# Fitting a nanobody to a transposase domain

How do you grip a surface that is part oily strand and part loop, with charges around its edges? Nonpolar side chains need partners of the right shape, exposed backbone needs hydrogen bonds, and a charge taken out of water needs compensation. That is the problem posed by our target, the transposase IS111A/IS1328/IS1533 N-terminal domain-containing protein from Planctomycetia.

Here is the target: MEFTMSARSDAACFVGIDLHKDTLTACTIAAKGGEITYRKIACVAREKVREFLANLPRPSVVAIETVGFYRWLWTEAELVVDQVLLADARGA

And here is our starting nanobody: DVQLQESGGGLVQAGGSLRLSCAASGSSSIFLMMGWWRQAPGKEREFVARIIGVGRTNLADSVKGRFTISIDSAENTLALQMNRLKPEDTAVYYCFAFSSGAYWGQGTQVTVSS

Every structure is a computer model, and every effect on binding is predicted from those models rather than measured. Numbering runs sequentially along each chain, without an antibody scheme. Each round mutates the parent sequence, our best binder so far, which changes only when a variant beats it.

## G53R and S100R

Should the binder carry G53R and S100R, its predicted affinity will fall. In CDR2, the binder's Gly53 only grazes target Met5, while Ser100 in CDR3 hydrogen-bonds to target Glu65 and the backbone of Ile17. With both arginines, no reliable pose emerges. Crowding is plausible, but we cannot say at which position.

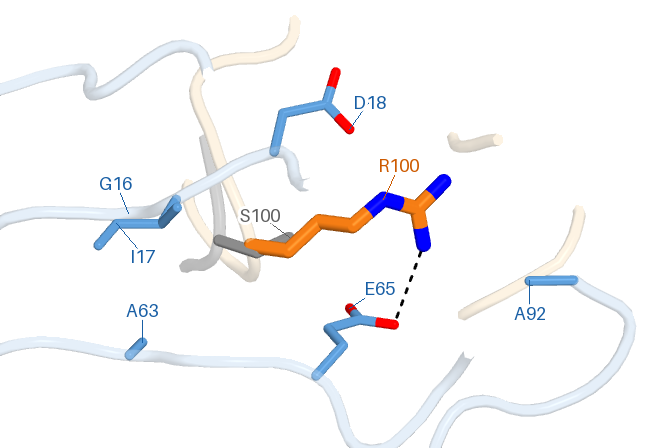
S100R near target Ile17, Asp18 and Glu65, with the old side chain gray, the new one orange and target residues blue. These views use one predicted model apiece and draw its polar contacts as dashes; the text goes by what most predictions agree on, which may be fewer bonds.

## G26L

The G26L variant may well bind as tightly as the parent sequence, the model suggests. Gly26 in CDR1 brushes target Met1 and Arg90, and leucine finds no lasting partner. The binder's Asn76 picks up target Glu2, but its Ser27 loses some contact with Arg90. We keep glycine.

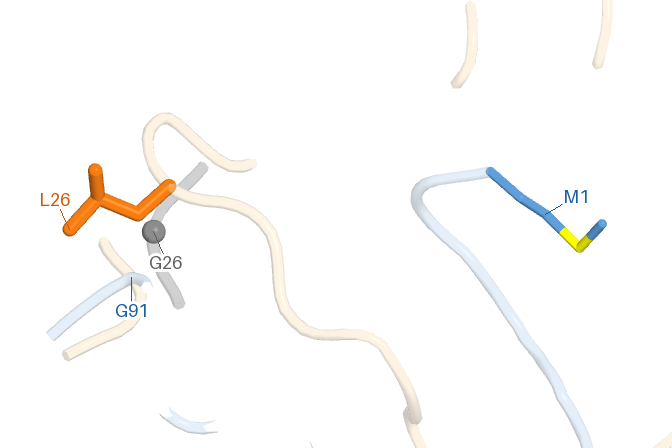
G26L with target Met1 and Gly91.

## S27K and S29N

Applied together, S27K and S29N are predicted to favor binding. The binder's Ser27 lies against the target's tail, Ala89 to Gly91, and hydrogen-bonds to the Arg90 backbone. Lysine keeps only packing against Arg90. Asn29, like the serine before it, just skims target Glu2 and Thr4. These CDR1 contacts do not explain the gain, but both mutations enter the parent sequence.

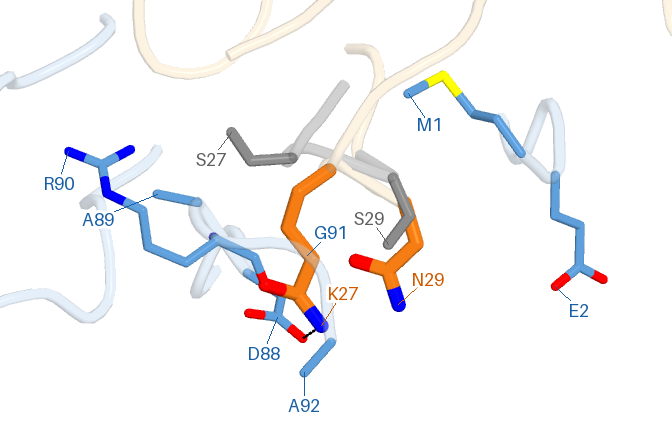
S27K and S29N with target Met1, Glu2 and Asp88 through Ala92.

## G53A

G53A has essentially no effect on predicted binding. Where glycine grazes target Met5 and Ala7, the new methyl group rests on Ser9. Meanwhile, the binder's Leu32 loses target Ala7 and Val61. A small side chain seems tolerable, but glycine stays.

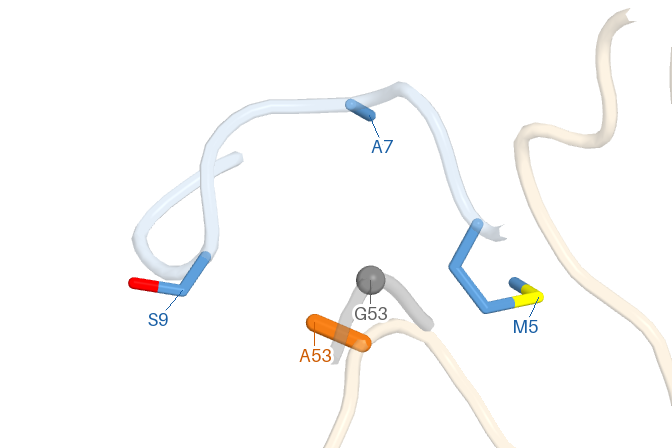
G53A with target Met5, Ala7 and Ser9.

## G26R

Should the binder carry G26R, its computed affinity will hold steady. Arginine trades a glancing contact with target Met1 for equally light ones with Arg90 and Ala92. With leucine also neutral, position 26 looks peripheral, and we leave it alone.

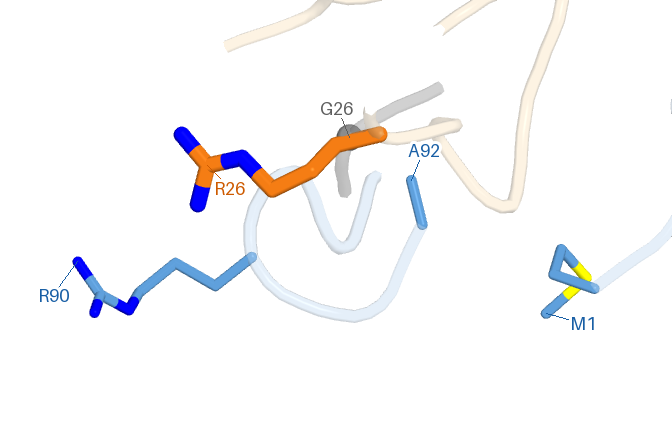
G26R with target Met1, Arg90 and Ala92.

## I52L and G53K

The variant with I52L and G53K is predicted to bind far less tightly than the parent sequence. Ile52 sits against target Phe14 and Ala31, whereas leucine leaves both and hardly reaches Phe3. Lys53 also lands on target Phe3, away from glycine's neighbors, Met5 and Ala7. CDR2 apparently meets the target differently, and either mutation could be responsible.

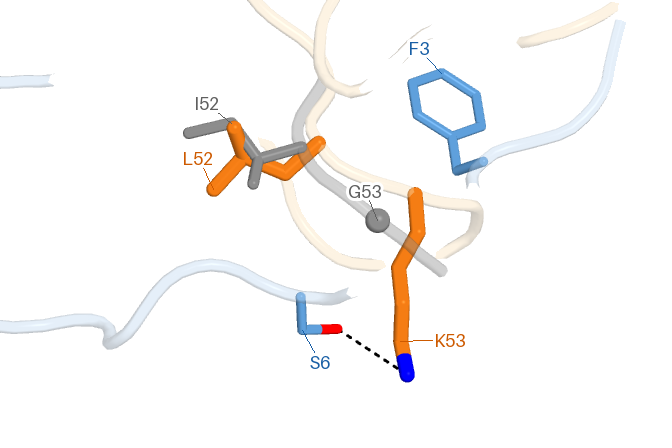
I52L and G53K with target Phe3 and Ser6, the old binder laid onto the new pose.

## L32I and R56D

In the model, the pair L32I and R56D disfavors binding. Leu32 in CDR1 nestles among target Ala7, Phe14, Val61 and Ala63. Isoleucine, which branches nearer the backbone, keeps only Ala63 and adds Leu85. In CDR2, Arg56 hydrogen-bonds to the backbone of target Ser9 and Ala11, but aspartate merely rests on Ser9. The pose shifts, and both changes are suspects.

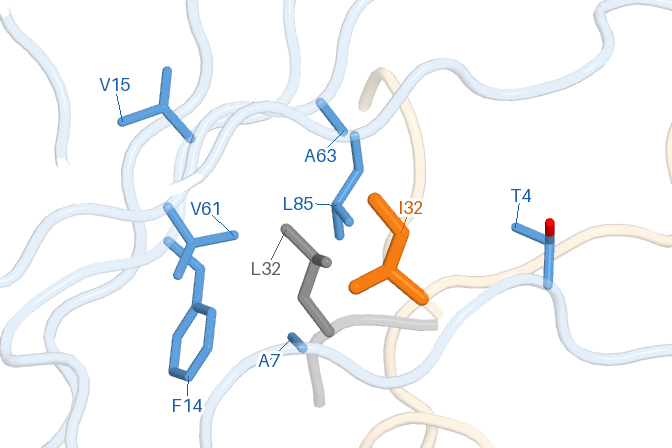
L32I with target Ala7, Phe14, Val61, Ala63 and Leu85.

## M33G

M33G greatly weakens predicted binding. Met33 in CDR1 covers target Phe14, Ile29 and Ala31, and with glycine the model finds no dependable pose. Removing the side chain probably empties a hydrophobic contact and may loosen the loop too.

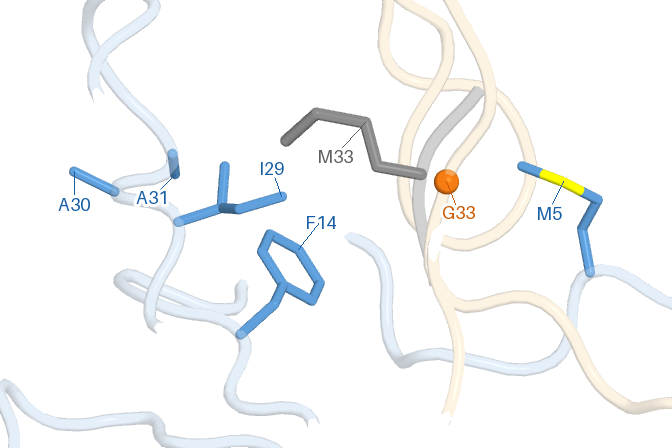
M33G with target Phe14, Ile29 and Ala31.

## R56L

Should the binder carry R56L, its affinity is expected to fall. Leucine still touches target Ser9, but cannot make arginine's hydrogen bonds to the Ser9 and Ala11 backbone. Here the position is tested by itself, and the result suggests that this target loop needs a long hydrogen-bond donor.

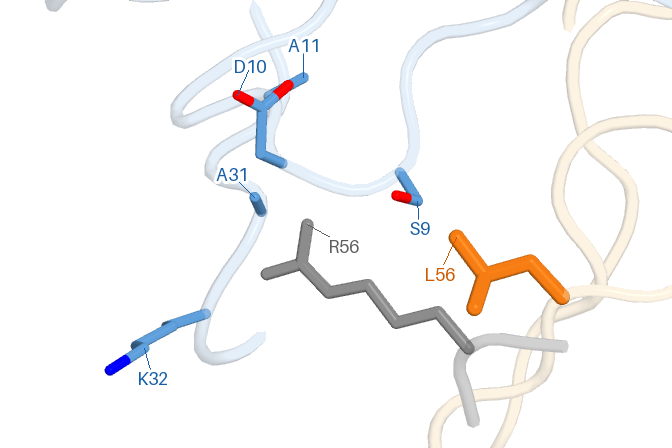
R56L with the target's Ser9, Asp10 and Ala11.

## N29D and L32F

With N29D and L32F, the model suggests a variant that binds less tightly than the parent sequence. Phe32 keeps target Phe14 and Ala63, exchanging Ala7 and Val61 for Met5 and Leu85. Asp29 remains marginal, though it brings negative charge near target Glu2. The binder's Phe31 also loses its backbone hydrogen bond to target Ser6. Bulk, charge or both could be the cause.

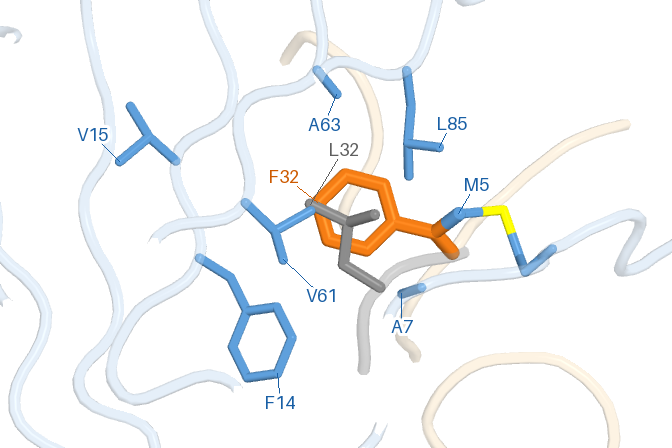
L32F with target Met5, Phe14, Ala63 and Leu85.

## I52V

Applied to the parent sequence, I52V is computed to disfavor binding. Valine keeps both of isoleucine's partners, target Phe14 and Ala31, but with one carbon fewer may fill the space less well. Farther off, the binder's Asn76 loses hydrogen bonds to the backbone of target Met1 and Phe3.

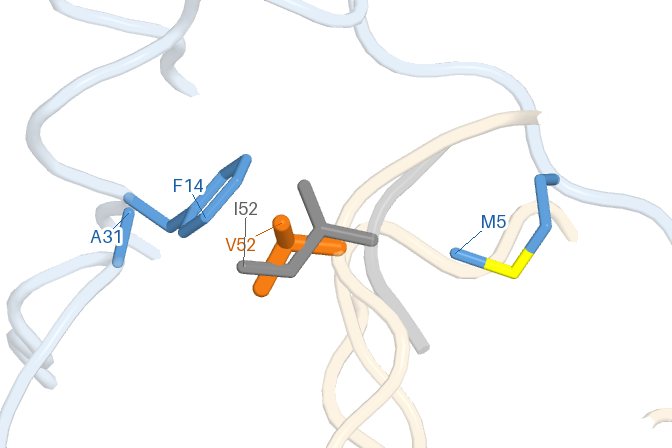
I52V with target Met5, Phe14 and Ala31.

## R50K and V54L

Together, R50K and V54L weaken predicted binding. Lys50 in CDR2 preserves arginine's hydrogen bonds to the backbone of target Ala31 and Gly33, and even adds Ala30. Leu54 brushes target Met5, where valine has no regular partner. Neither change looks harmful locally, but the binder's Met33 loses target Phe14 and its Leu32 loses Val61, which may matter more.

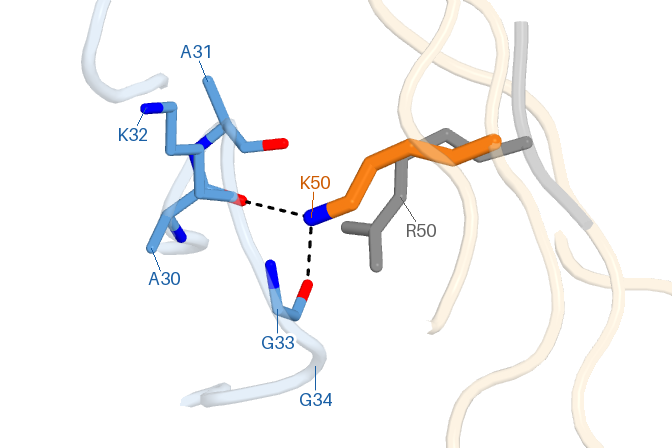
R50K with target Ala30 through Gly34.

## L32Y and G53I

Should the binder carry L32Y and G53I, its predicted affinity will fall sharply. No convincing pose remains. Tyrosine would bring a ring and a hydroxyl into leucine's nonpolar seat by target Phe14 and Val61, while isoleucine adds bulk where glycine skims Met5 and Ala7. We cannot separate the two.

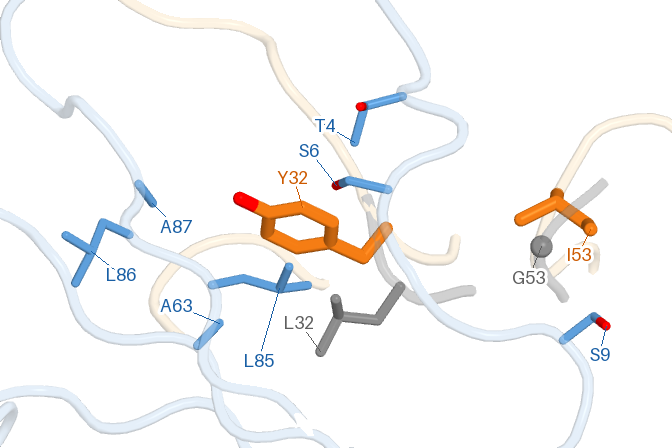
L32Y and G53I with target Thr4, Ser6, Ser9, Ala63 and Leu85.

## L32K

Taken alone, L32K yields a variant expected to bind much less tightly than the parent sequence. Again the model cannot settle on a pose. Leucine's target neighbors, Ala7, Phe14, Val61 and Ala63, offer a charged amine nothing to replace water, so burying it is probably costly.

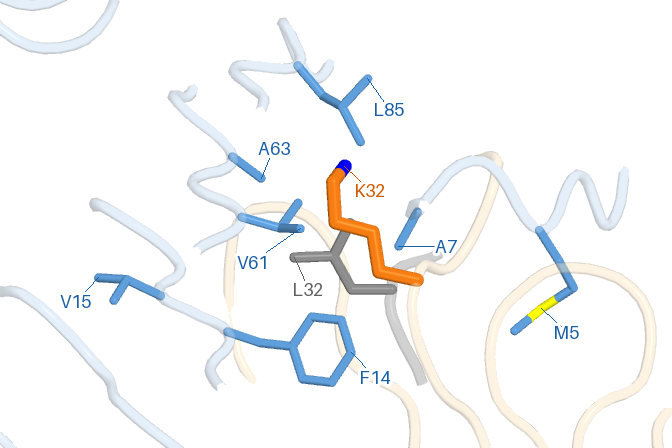
L32K with target Phe14, Val61 and Ala63, the variant laid onto the earlier design's pose.

## S99R and S100D

Applied together, S99R and S100D strongly disfavor binding in the model. Arg99 in CDR3, like serine, makes only light contacts, now including target Glu65 and Asp88. Asp100 loses serine's backbone hydrogen bond to target Ile17 and puts a negative charge beside Glu65. Repulsion is a likely contributor, though arginine may share the blame.

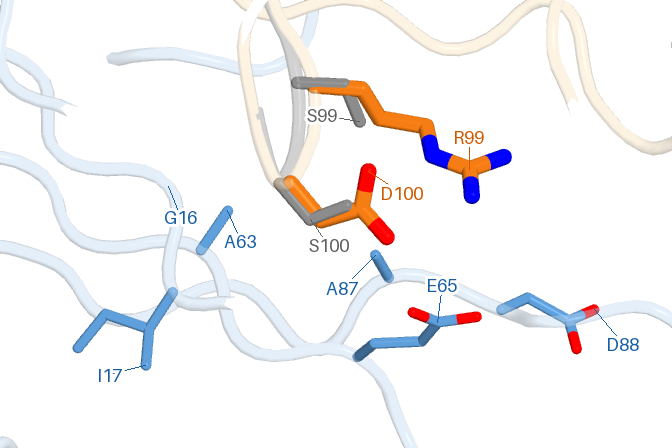
S99R and S100D with target Ile17, Glu65 and Asp88.

## G101R

G101R greatly improves predicted binding. Gly101 in CDR3 scarcely meets target Gly16 and Cys27, but arginine forms salt bridges with both Asp18 and Glu65. Its long, positively charged side chain appears well suited to this acidic pair. Placement seems to matter, since the variants with arginine at 99 or 100, each carrying a second mutation, fare worse. Arg101 joins the parent sequence.

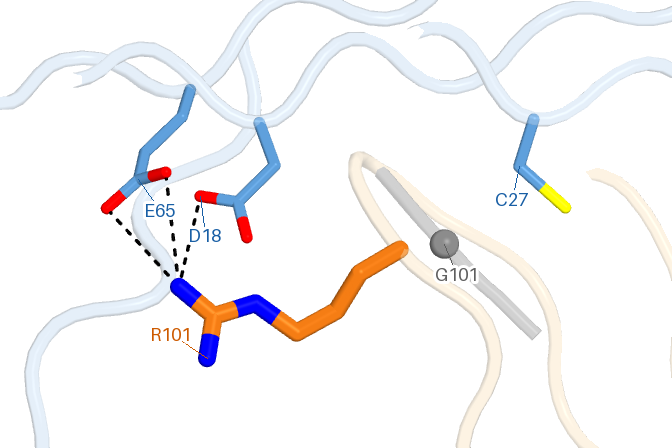
G101R with target Asp18, Cys27 and Glu65.

## L32W

Should the binder carry L32W, its computed affinity will fall steeply. Tryptophan keeps leucine's current target partners, Phe14, Val61, Ala63 and Leu85, and adds Met5 and Ala7. But look next door: the binder's Asn29 and Phe31 lose backbone hydrogen bonds to target Thr4, and Phe31 also to Ser6, while gaining one to Glu2. The large ring seems to push the backbone pairing out of register.

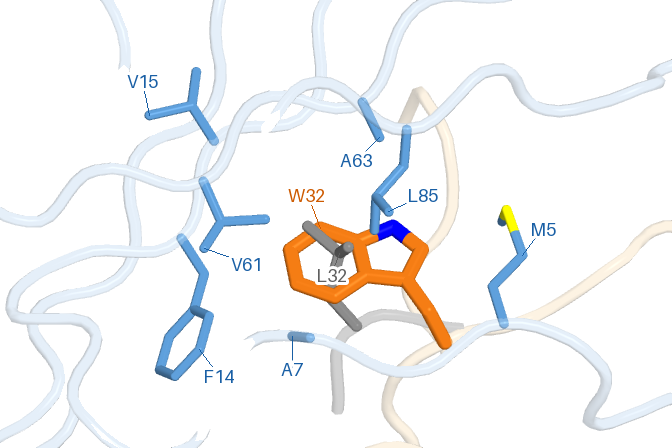
L32W with target Met5, Ala7, Phe14, Val61, Ala63 and Leu85.

## S28K and R56H

The variant with S28K and R56H is predicted to bind far less tightly than the parent sequence. Ser28 in CDR1 skims target Asp88 to Arg90, whereas lysine makes a salt bridge with Glu2. His56, however, only rests on target Ser9, losing arginine's hydrogen bonds to the Ser9 and Ala11 backbone. That echoes R56L, though we cannot clear the lysine.

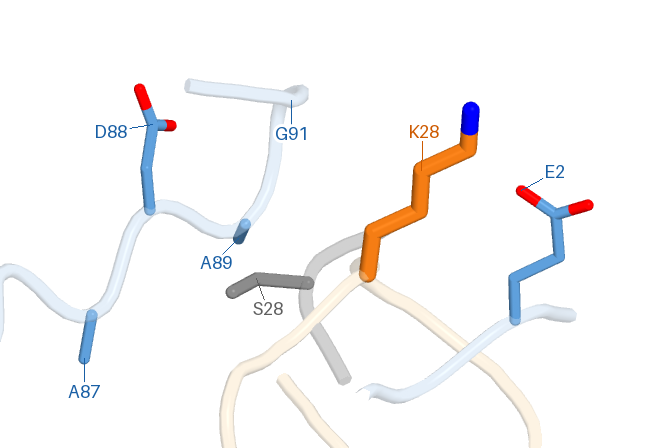
S28K with target Glu2, Asp88 and Ala89.

## M34V and F98L

Applied to the parent sequence, M34V and F98L favor predicted binding. Val34 retains methionine's contacts with target Phe3 and Met5. In CDR3, Leu98 keeps target Phe14 and Cys27 but gives up Val15, Gly16 and Ile29. Elsewhere, the binder's Ile30 gains target Leu85 and Ala87, and its Arg50 recovers a hydrogen bond to the Ala31 backbone, while some other contacts lapse. Smaller side chains may let the surfaces settle together, though neither mutation is tested alone. We keep both.

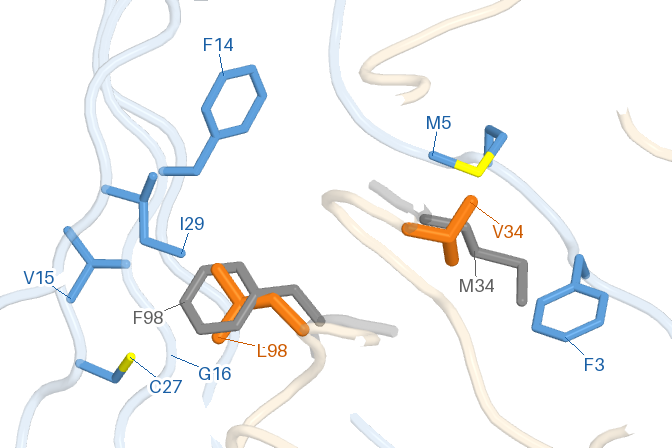
M34V and F98L with target Phe3, Met5, Phe14, Cys27 and Ile29.

## What this target asks of a binder

Our best design carries S27K, S29N, M34V, F98L and G101R. It has a confidently modelled interface and is predicted to bind far better than the starting nanobody.

Here is its sequence: DVQLQESGGGLVQAGGSLRLSCAASGKSNIFLMVGWWRQAPGKEREFVARIIGVGRTNLADSVKGRFTISIDSAENTLALQMNRLKPEDTAVYYCFALSSRAYWGQGTQVTVSS

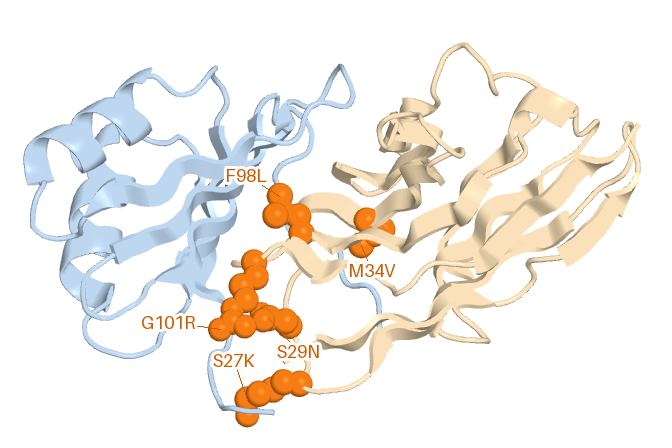
The final complex, target pale blue and binder pale orange, with side chains that differ from the start as orange spheres.

The predictions favor a closely fitted hydrophobic center around target Phe14, made by the binder's Leu32, Met33, Ile52 and Leu98. Beside it, the binder's Val34 contacts target Phe3 and Met5, and its Phe31 pairs with the backbone of Thr4 and Ser6.

Around that center, they favor arginines with specific partners: binder Arg101 for target Asp18 and Glu65, Arg56 for the Ser9 and Ala11 backbone and, less certainly, Arg50 for the backbone around Ala31. The binder's Lys27 and Asn29 are favored as a pair, while position 26 tolerates both substitutes tried.

The models argue against charge or great bulk at binder position 32, trimming 33 or 52, and giving up the hydrogen bonds of 56. Paired mutations also caution against large residues at 53 and an acid at 100, beside target Glu65. Above all, the predictions favor side chains that fit without disturbing the backbone contacts around them.